Client: The target is an Asp23/Gls24 family envelope stress response protein from Streptomycetaceae.

Target sequence: MTPGASATSRAGSVRLHLNVELPYPTDIPCVCERIQQDVAERVAQLTGLQVGEVALTVRRLVTASGAHQGRVR

Starting nanobody: QVQLVESGGGLVQAGGSLRLSCVVSGSTLDGYYPGWYRQAPGKQRELVAAIINGNTTIYVDSVKGRFTISKDNAKKTVYLQMNSLKPEDTADYFCNLRDRRDPDAQVWGQGTQVTVSS

Computed backbone of the complex, before any changes:
Amino acid sequence: MTPGASATSRAGSVRLHLNVELPYPTDIPCVCERIQQDVAERVAQLTGLQVGEVALTVRRLVTASGAHQGRVR
Amino acid sequence: QVQLVESGGGLVQAGGSLRLSCVVSGSTLDGYYPGWYRQAPGKQRELVAAIINGNTTIYVDSVKGRFTISKDNAKKTVYLQMNSLKPEDTADYFCNLRDRRDPDAQVWGQGTQVTVSS
């Protein structure tokens, strides 16, 4: 399982694609809204660019003792 | 009161396509995060795709690249374009509106059945 992120720039804004792994069960839209807000703020702080579009791909983690917390890299 | 009516389900062969529609009455789409969920027999209802914050889309990994959620605010309609359908996509598909200010306040449609034969 490989969380990750990629970005492309066009027309003065940034388009992000985030791969996130979330434990099950989880309120996916609620968690993803917080992730989007945090990432967009961080990108604006680091780059000065406005985030225009975000696409999140969510993989539901099978519960195991080694399961990763939901995070974006 | 807000009501959701899904349509576009049916029987389709594997590899085929369907487009689901969800017409909203009693409100605009403003103030809501629309989504599509599905429930296969004997399973819990699970998220397929959603739109949050206007320009942010969410897909579960199993449908990424095959399904596309979109909306038309003027027509008060939410869509799910489903391509490259697989038998494991067989389920009842439900439209959902989640209140932007209260994520526990959700409105559900009655569902539309999608059956994918191999």

Consultant: All structures and binding changes here are computational predictions, not observations.

Client: Numbering each chain sequentially, how does the binder fare with N to Q at position 55, I to L at 58 and R to A at 98?

Consultant: It ranks worse, with no reliable pose. In the parent, the best design so far, CDR2's N55 hydrogen-bonds to target G52 and V54, I58 rests against target C32 and L56, and CDR3's R98 forms a salt bridge with target D27. Alanine cannot keep that bridge, but any of the three substitutions could contribute.

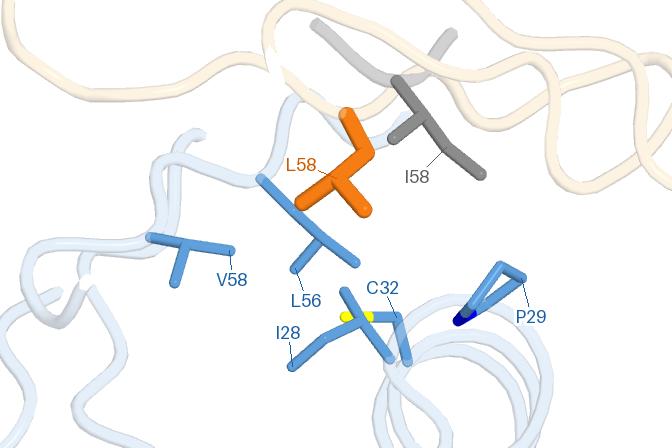
I to L at position 58 near target C32 and L56, with the old side chain gray, the new orange and target residues blue. The close-ups each come from a single predicted structure, whose polar contacts are dashed; the text follows the consensus of the predictions, so the two can differ.

Client: What about Y to H at position 59?

Consultant: Predicted binding is about the same. This CDR2 residue pairs its backbone with target L56 and V58, which either side chain allows. Histidine adds a hydrogen bond to target T57 without evident benefit, so the parent stays.

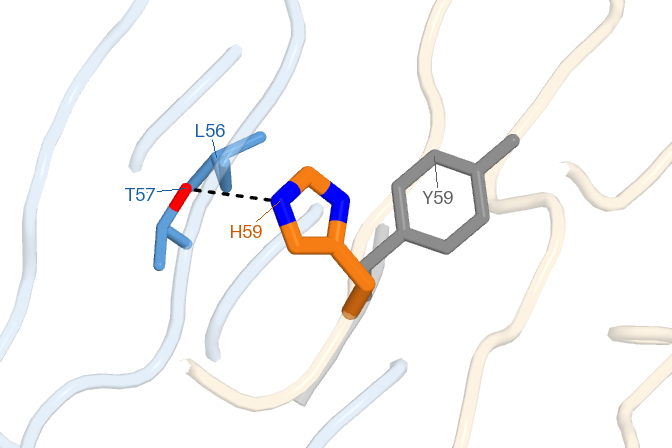
Y to H at position 59, beside target L56 and T57.

Client: And N to T at position 55?

Consultant: It ranks level with the parent and is not kept. Threonine preserves the hydrogen bonds to target G52 and V54 but loses contact with target E53, which seems dispensable.

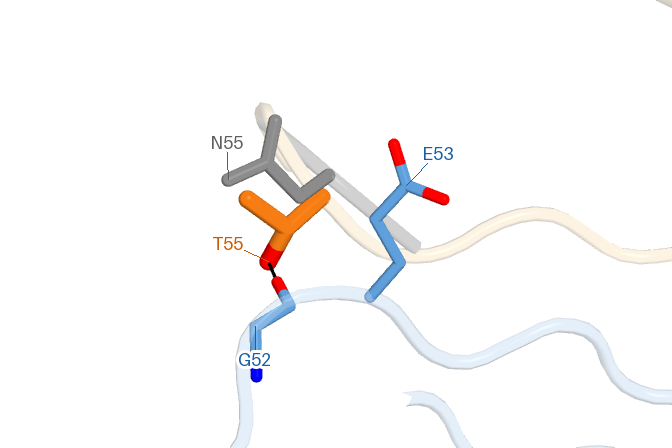
N to T at position 55, beside target G52 and E53.

Client: What does R to L at position 98 do?

Consultant: It is predicted to diminish binding. Leucine cannot replace the salt bridge to target D27, and no dependable pose emerges, suggesting that this charge pair helps anchor CDR3.

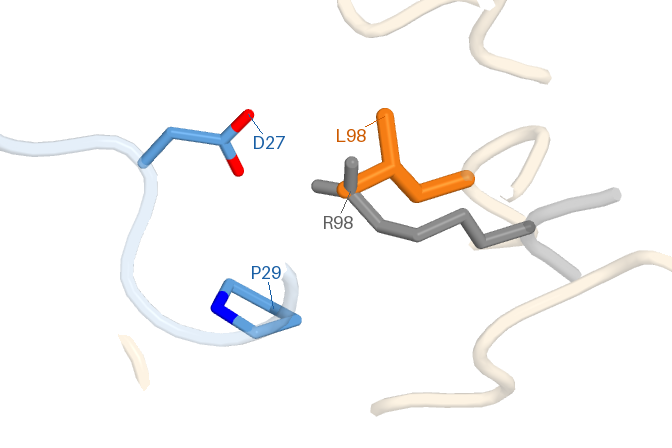
R to L at position 98, with target D27 and P29.

Client: How about N to F at position 55 with R to V at 98?

Consultant: This candidate is a poorer predicted binder, and its placement is uncertain. Losing the bridge to target D27 may be explanation enough, so the effect of a bulky ring beside target G52 remains unknown.

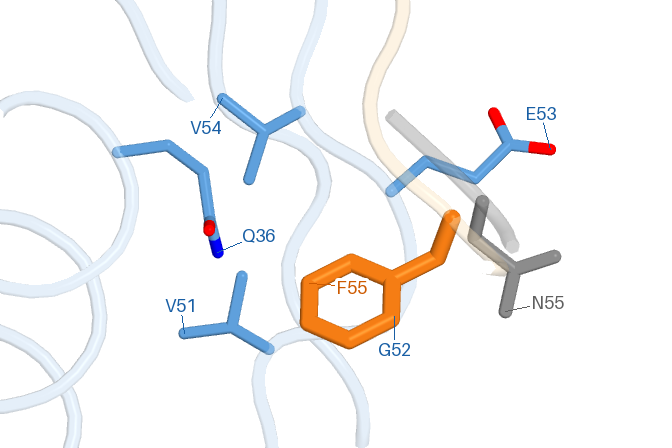
N to F at position 55, near target G52, E53 and V54.

Client: And G to P at position 54, N to T at 55 and Y to H at 59?

Consultant: Expected affinity hardly changes, and the parent stays. In CDR2, position 54 has no stable target contact before or after, while T55 and H59 keep the backbone pairing. That may be why losing the bond to target G52, and binder I52's contact with target C32, is tolerated.

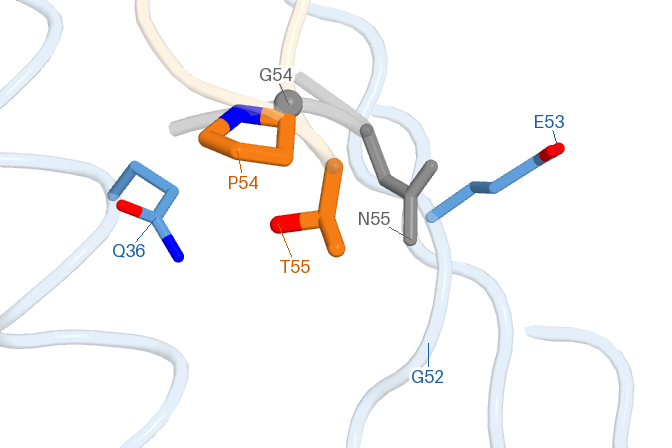
N to T at position 55 and G to P at 54, with target Q36, G52 and E53.

Client: What of Y to W at position 33, N to D at 53 and I to K at 58?

Consultant: Together they are expected to reduce affinity, and give no convincing pose. The parent's Y33, in CDR1, hydrogen-bonds to target E33, and its N53 to target Q36. Tryptophan lacks the hydroxyl, aspartate brings negative charge near that glutamate, and lysine puts charge on a hydrophobic patch. Each is a plausible cause.

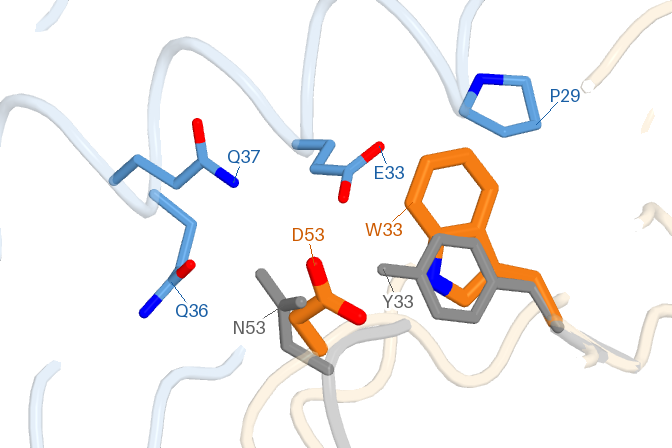
Y to W at position 33 and N to D at 53, overlaid on the parent's pose near target E33 and Q36.

Client: How does Y to K at position 32 with N to T at 55 fare?

Consultant: It ranks better and becomes the parent. Position 32, in CDR1, makes no lasting target contact either way, T55 only grazes target G52 and V54, and framework D61 gains contact with target M1. Since T55 alone is neutral, K32 probably matters, though the contacts do not show why.

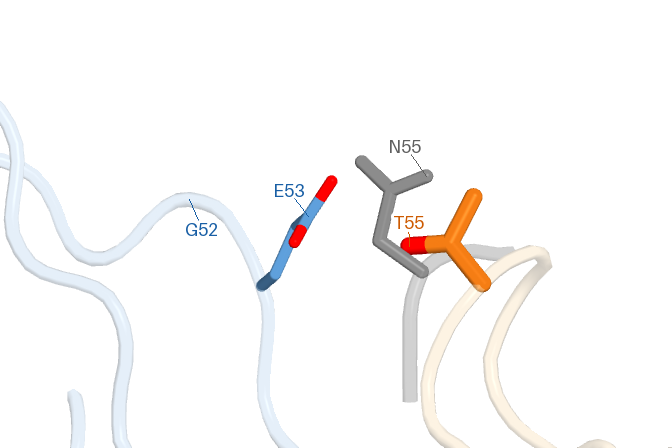
N to T at position 55, alongside target G52 and E53.

Client: And Y to F at position 33?

Consultant: That is predicted to diminish binding. Phenylalanine lies against target P29 and E33 but cannot hydrogen-bond to the glutamate, so the tyrosine hydroxyl appears to count. The binder also loses D61's contact with target M1 and R98's with target P29.

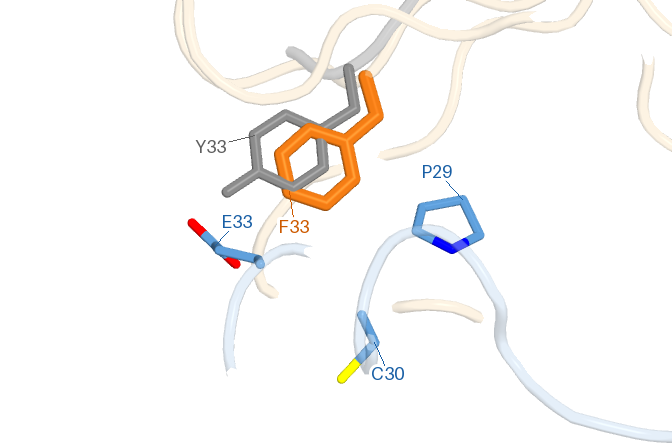
Y to F at position 33, with target P29, C30 and E33.

Client: What about I to P at position 52, T to R at 56 and Y to L at 59?

Consultant: The candidate ranks worse. Binder I52 covers target P29, C32 and E33, whereas proline reaches only the last, and binder N53 loses its bond to target Q36. R56 adds a hydrogen bond to target G52, and L59 keeps the backbone pairing. Thinner packing on the target helix is a possible cause, but is not isolated.

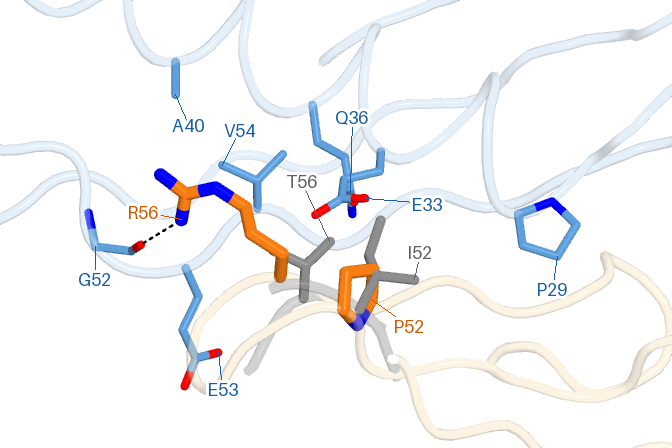
T to R at position 56 and I to P at 52, near target P29, E33, Q36 and G52.

Client: What happens with R to G at position 101?

Consultant: It is expected to enhance affinity and is carried forward. This CDR3 arginine has no stable target partner, while glycine brushes target D27, C30 and E33. Framework E46 gains a salt bridge to target R60 as binder R100 loses one to target E33. Removing a large side chain may let the loop settle differently.

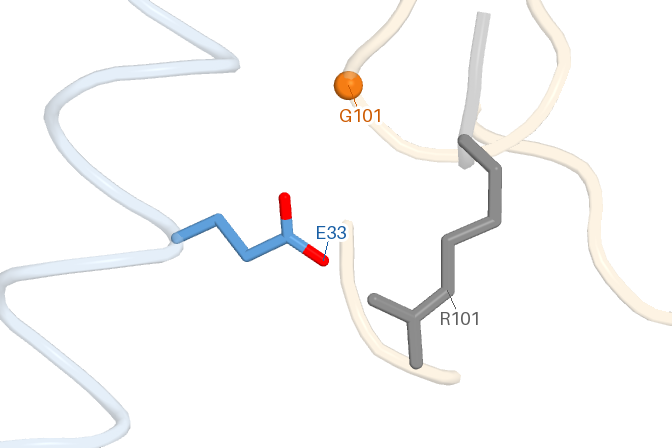
R to G at position 101 near target E33, with the earlier binder overlaid on the candidate's pose.

Client: And Y to H at position 59 with Q to E at 106?

Consultant: This one ranks far worse. H59 keeps the backbone pairing, and position 106, in CDR3, has no persistent target contact in either form. Binder E46 loses its bridge to target R60, yet Y33 and T55 gain contacts, so the size of the drop is unexplained.

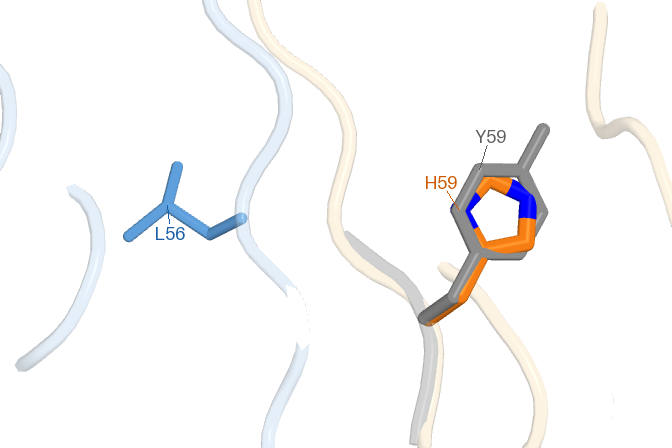
Y to H at position 59, next to target L56.

Client: How about G to P at position 54 with Y to H at 59?

Consultant: The pair makes a poorer predicted binder. P54 has no regular target contact, and H59 still pairs with target L56 and V58. The bridge from binder E46 to target R60 disappears again, which may contribute.

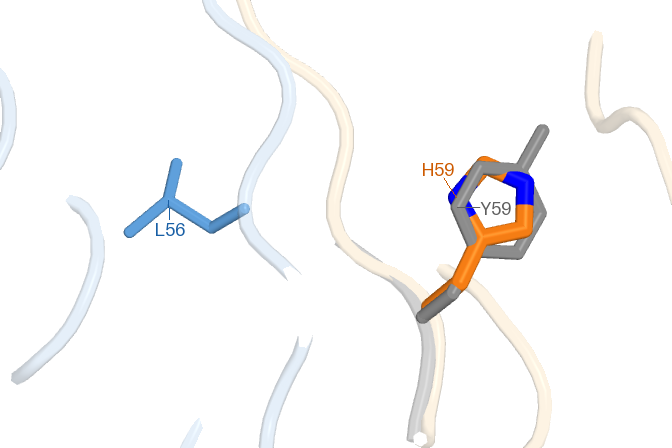
Y to H at position 59, with target L56.

Client: What about P to L at position 34, Y to H at 59 and Q to E at 106?

Consultant: These are predicted to boost binding, and all three enter the parent. The last two rank far worse without L34, so leucine makes the difference in this combination. Like the proline, it has no steady hold on the target, but it may relax CDR1 beside Y33. That is only an inference: the gains, binder Y33 against target P29 and C30 and T55 bonded to target G52, also appear without it.

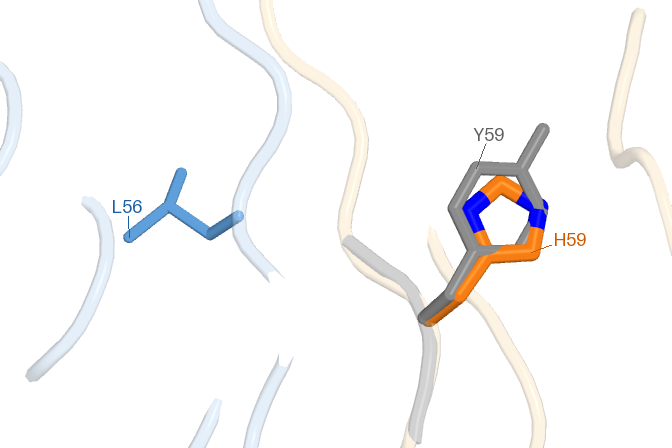
Y to H at position 59, shown by target L56.

Client: And T to S at position 55 with I to E at 58?

Consultant: Expected affinity falls sharply, with no trustworthy pose. The parent's I58 nestles among target I28, C32, L56 and V58, where burying a carboxylate should be costly. Serine at 55 looks milder, though its share cannot be separated.

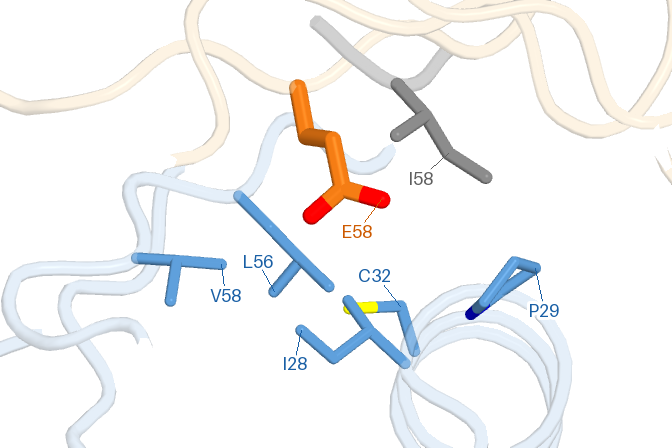
I to E at position 58, among target I28, C32, L56 and V58.

Client: What does G to P at position 54 do alone?

Consultant: It gives a better predicted binder, which becomes the parent. Proline makes no lasting target contact, but neighbouring N53 gains hydrogen bonds to target E33 and Q36, while T55 trades its bond to target G52 for packing. Proline may stiffen the turn helpfully, though the earlier combinations containing it bring no gain, so context seems to matter.

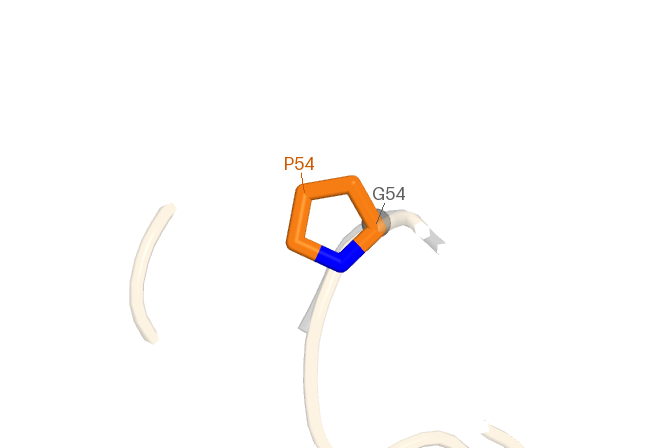
G to P at position 54, with no target residue close enough to draw.

Client: How about Y to S at position 33, T to G at 55 and T to I at 56?

Consultant: That ranks far worse and cannot be placed with confidence. Serine removes the ring lying on target P29, C30 and E33, glycine may loosen the pairing with target V54, and isoleucine removes a hydroxyl near target Q36. The phenylalanine result makes position 33 a suspect, without clearing the others.

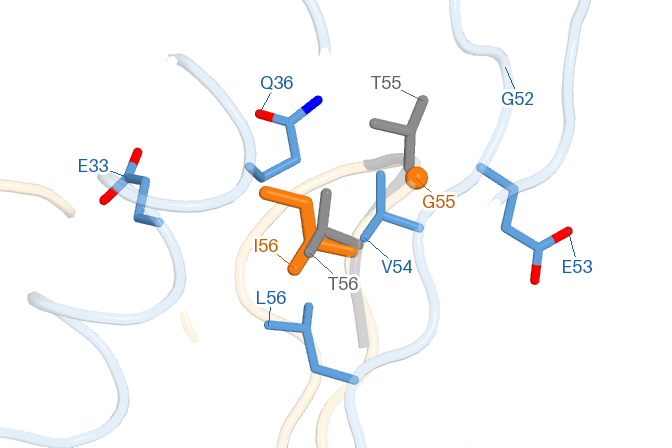
T to I at position 56 and T to G at 55, near target Q36, G52 and V54.

Client: Which design is best overall?

Consultant: The one carrying K32, L34, P54, T55, H59, G101 and E106. It ranks far better than the start, and its predicted interface is moderately confident.

Its sequence: QVQLVESGGGLVQAGGSLRLSCVVSGSTLDGKYLGWYRQAPGKQRELVAAIINPTTTIHVDSVKGRFTISKDNAKKTVYLQMNSLKPEDTADYFCNLRDRGDPDAEVWGQGTQVTVSS

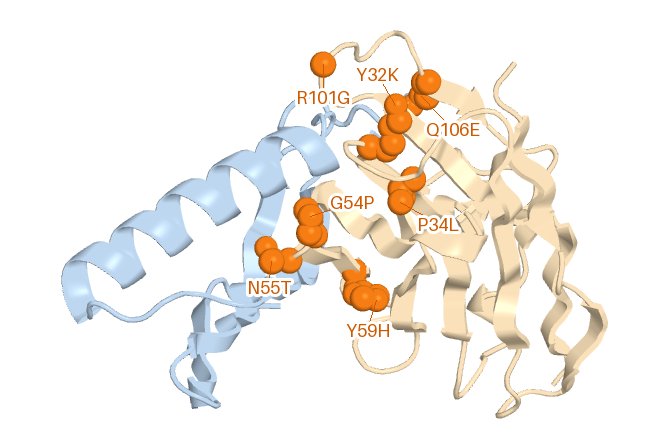
The whole final complex, target pale blue and binder pale orange, with side chains that differ from the start as orange spheres.

Client: So what does this target want from a binder?

Consultant: The predictions favor an extended strand, with binder positions 55, 57, 59 and 61 pairing backbone to backbone with target V54, L56 and V58. Side chains at 55 and 59 have some freedom, depending on context. Beside that strand, the predictions favor hydrophobic I52 and I58 around target C32, a tyrosine at 33 offering both ring and hydroxyl to target E33, and a neutral, polar N53 near target Q36.

In CDR3 they favor complementary charges, most clearly R98 opposite target D27. The final model also pairs binder R100 with target E33 and E106 with target R73, though neither bridge appears consistently. Positions with little direct contact, such as 34, 54 and 101, can improve predicted binding, perhaps through loop shape. The substitutions to avoid are those that remove R98's charge or Y33's hydroxyl and, on less direct evidence, those that put either charge at binder position 58.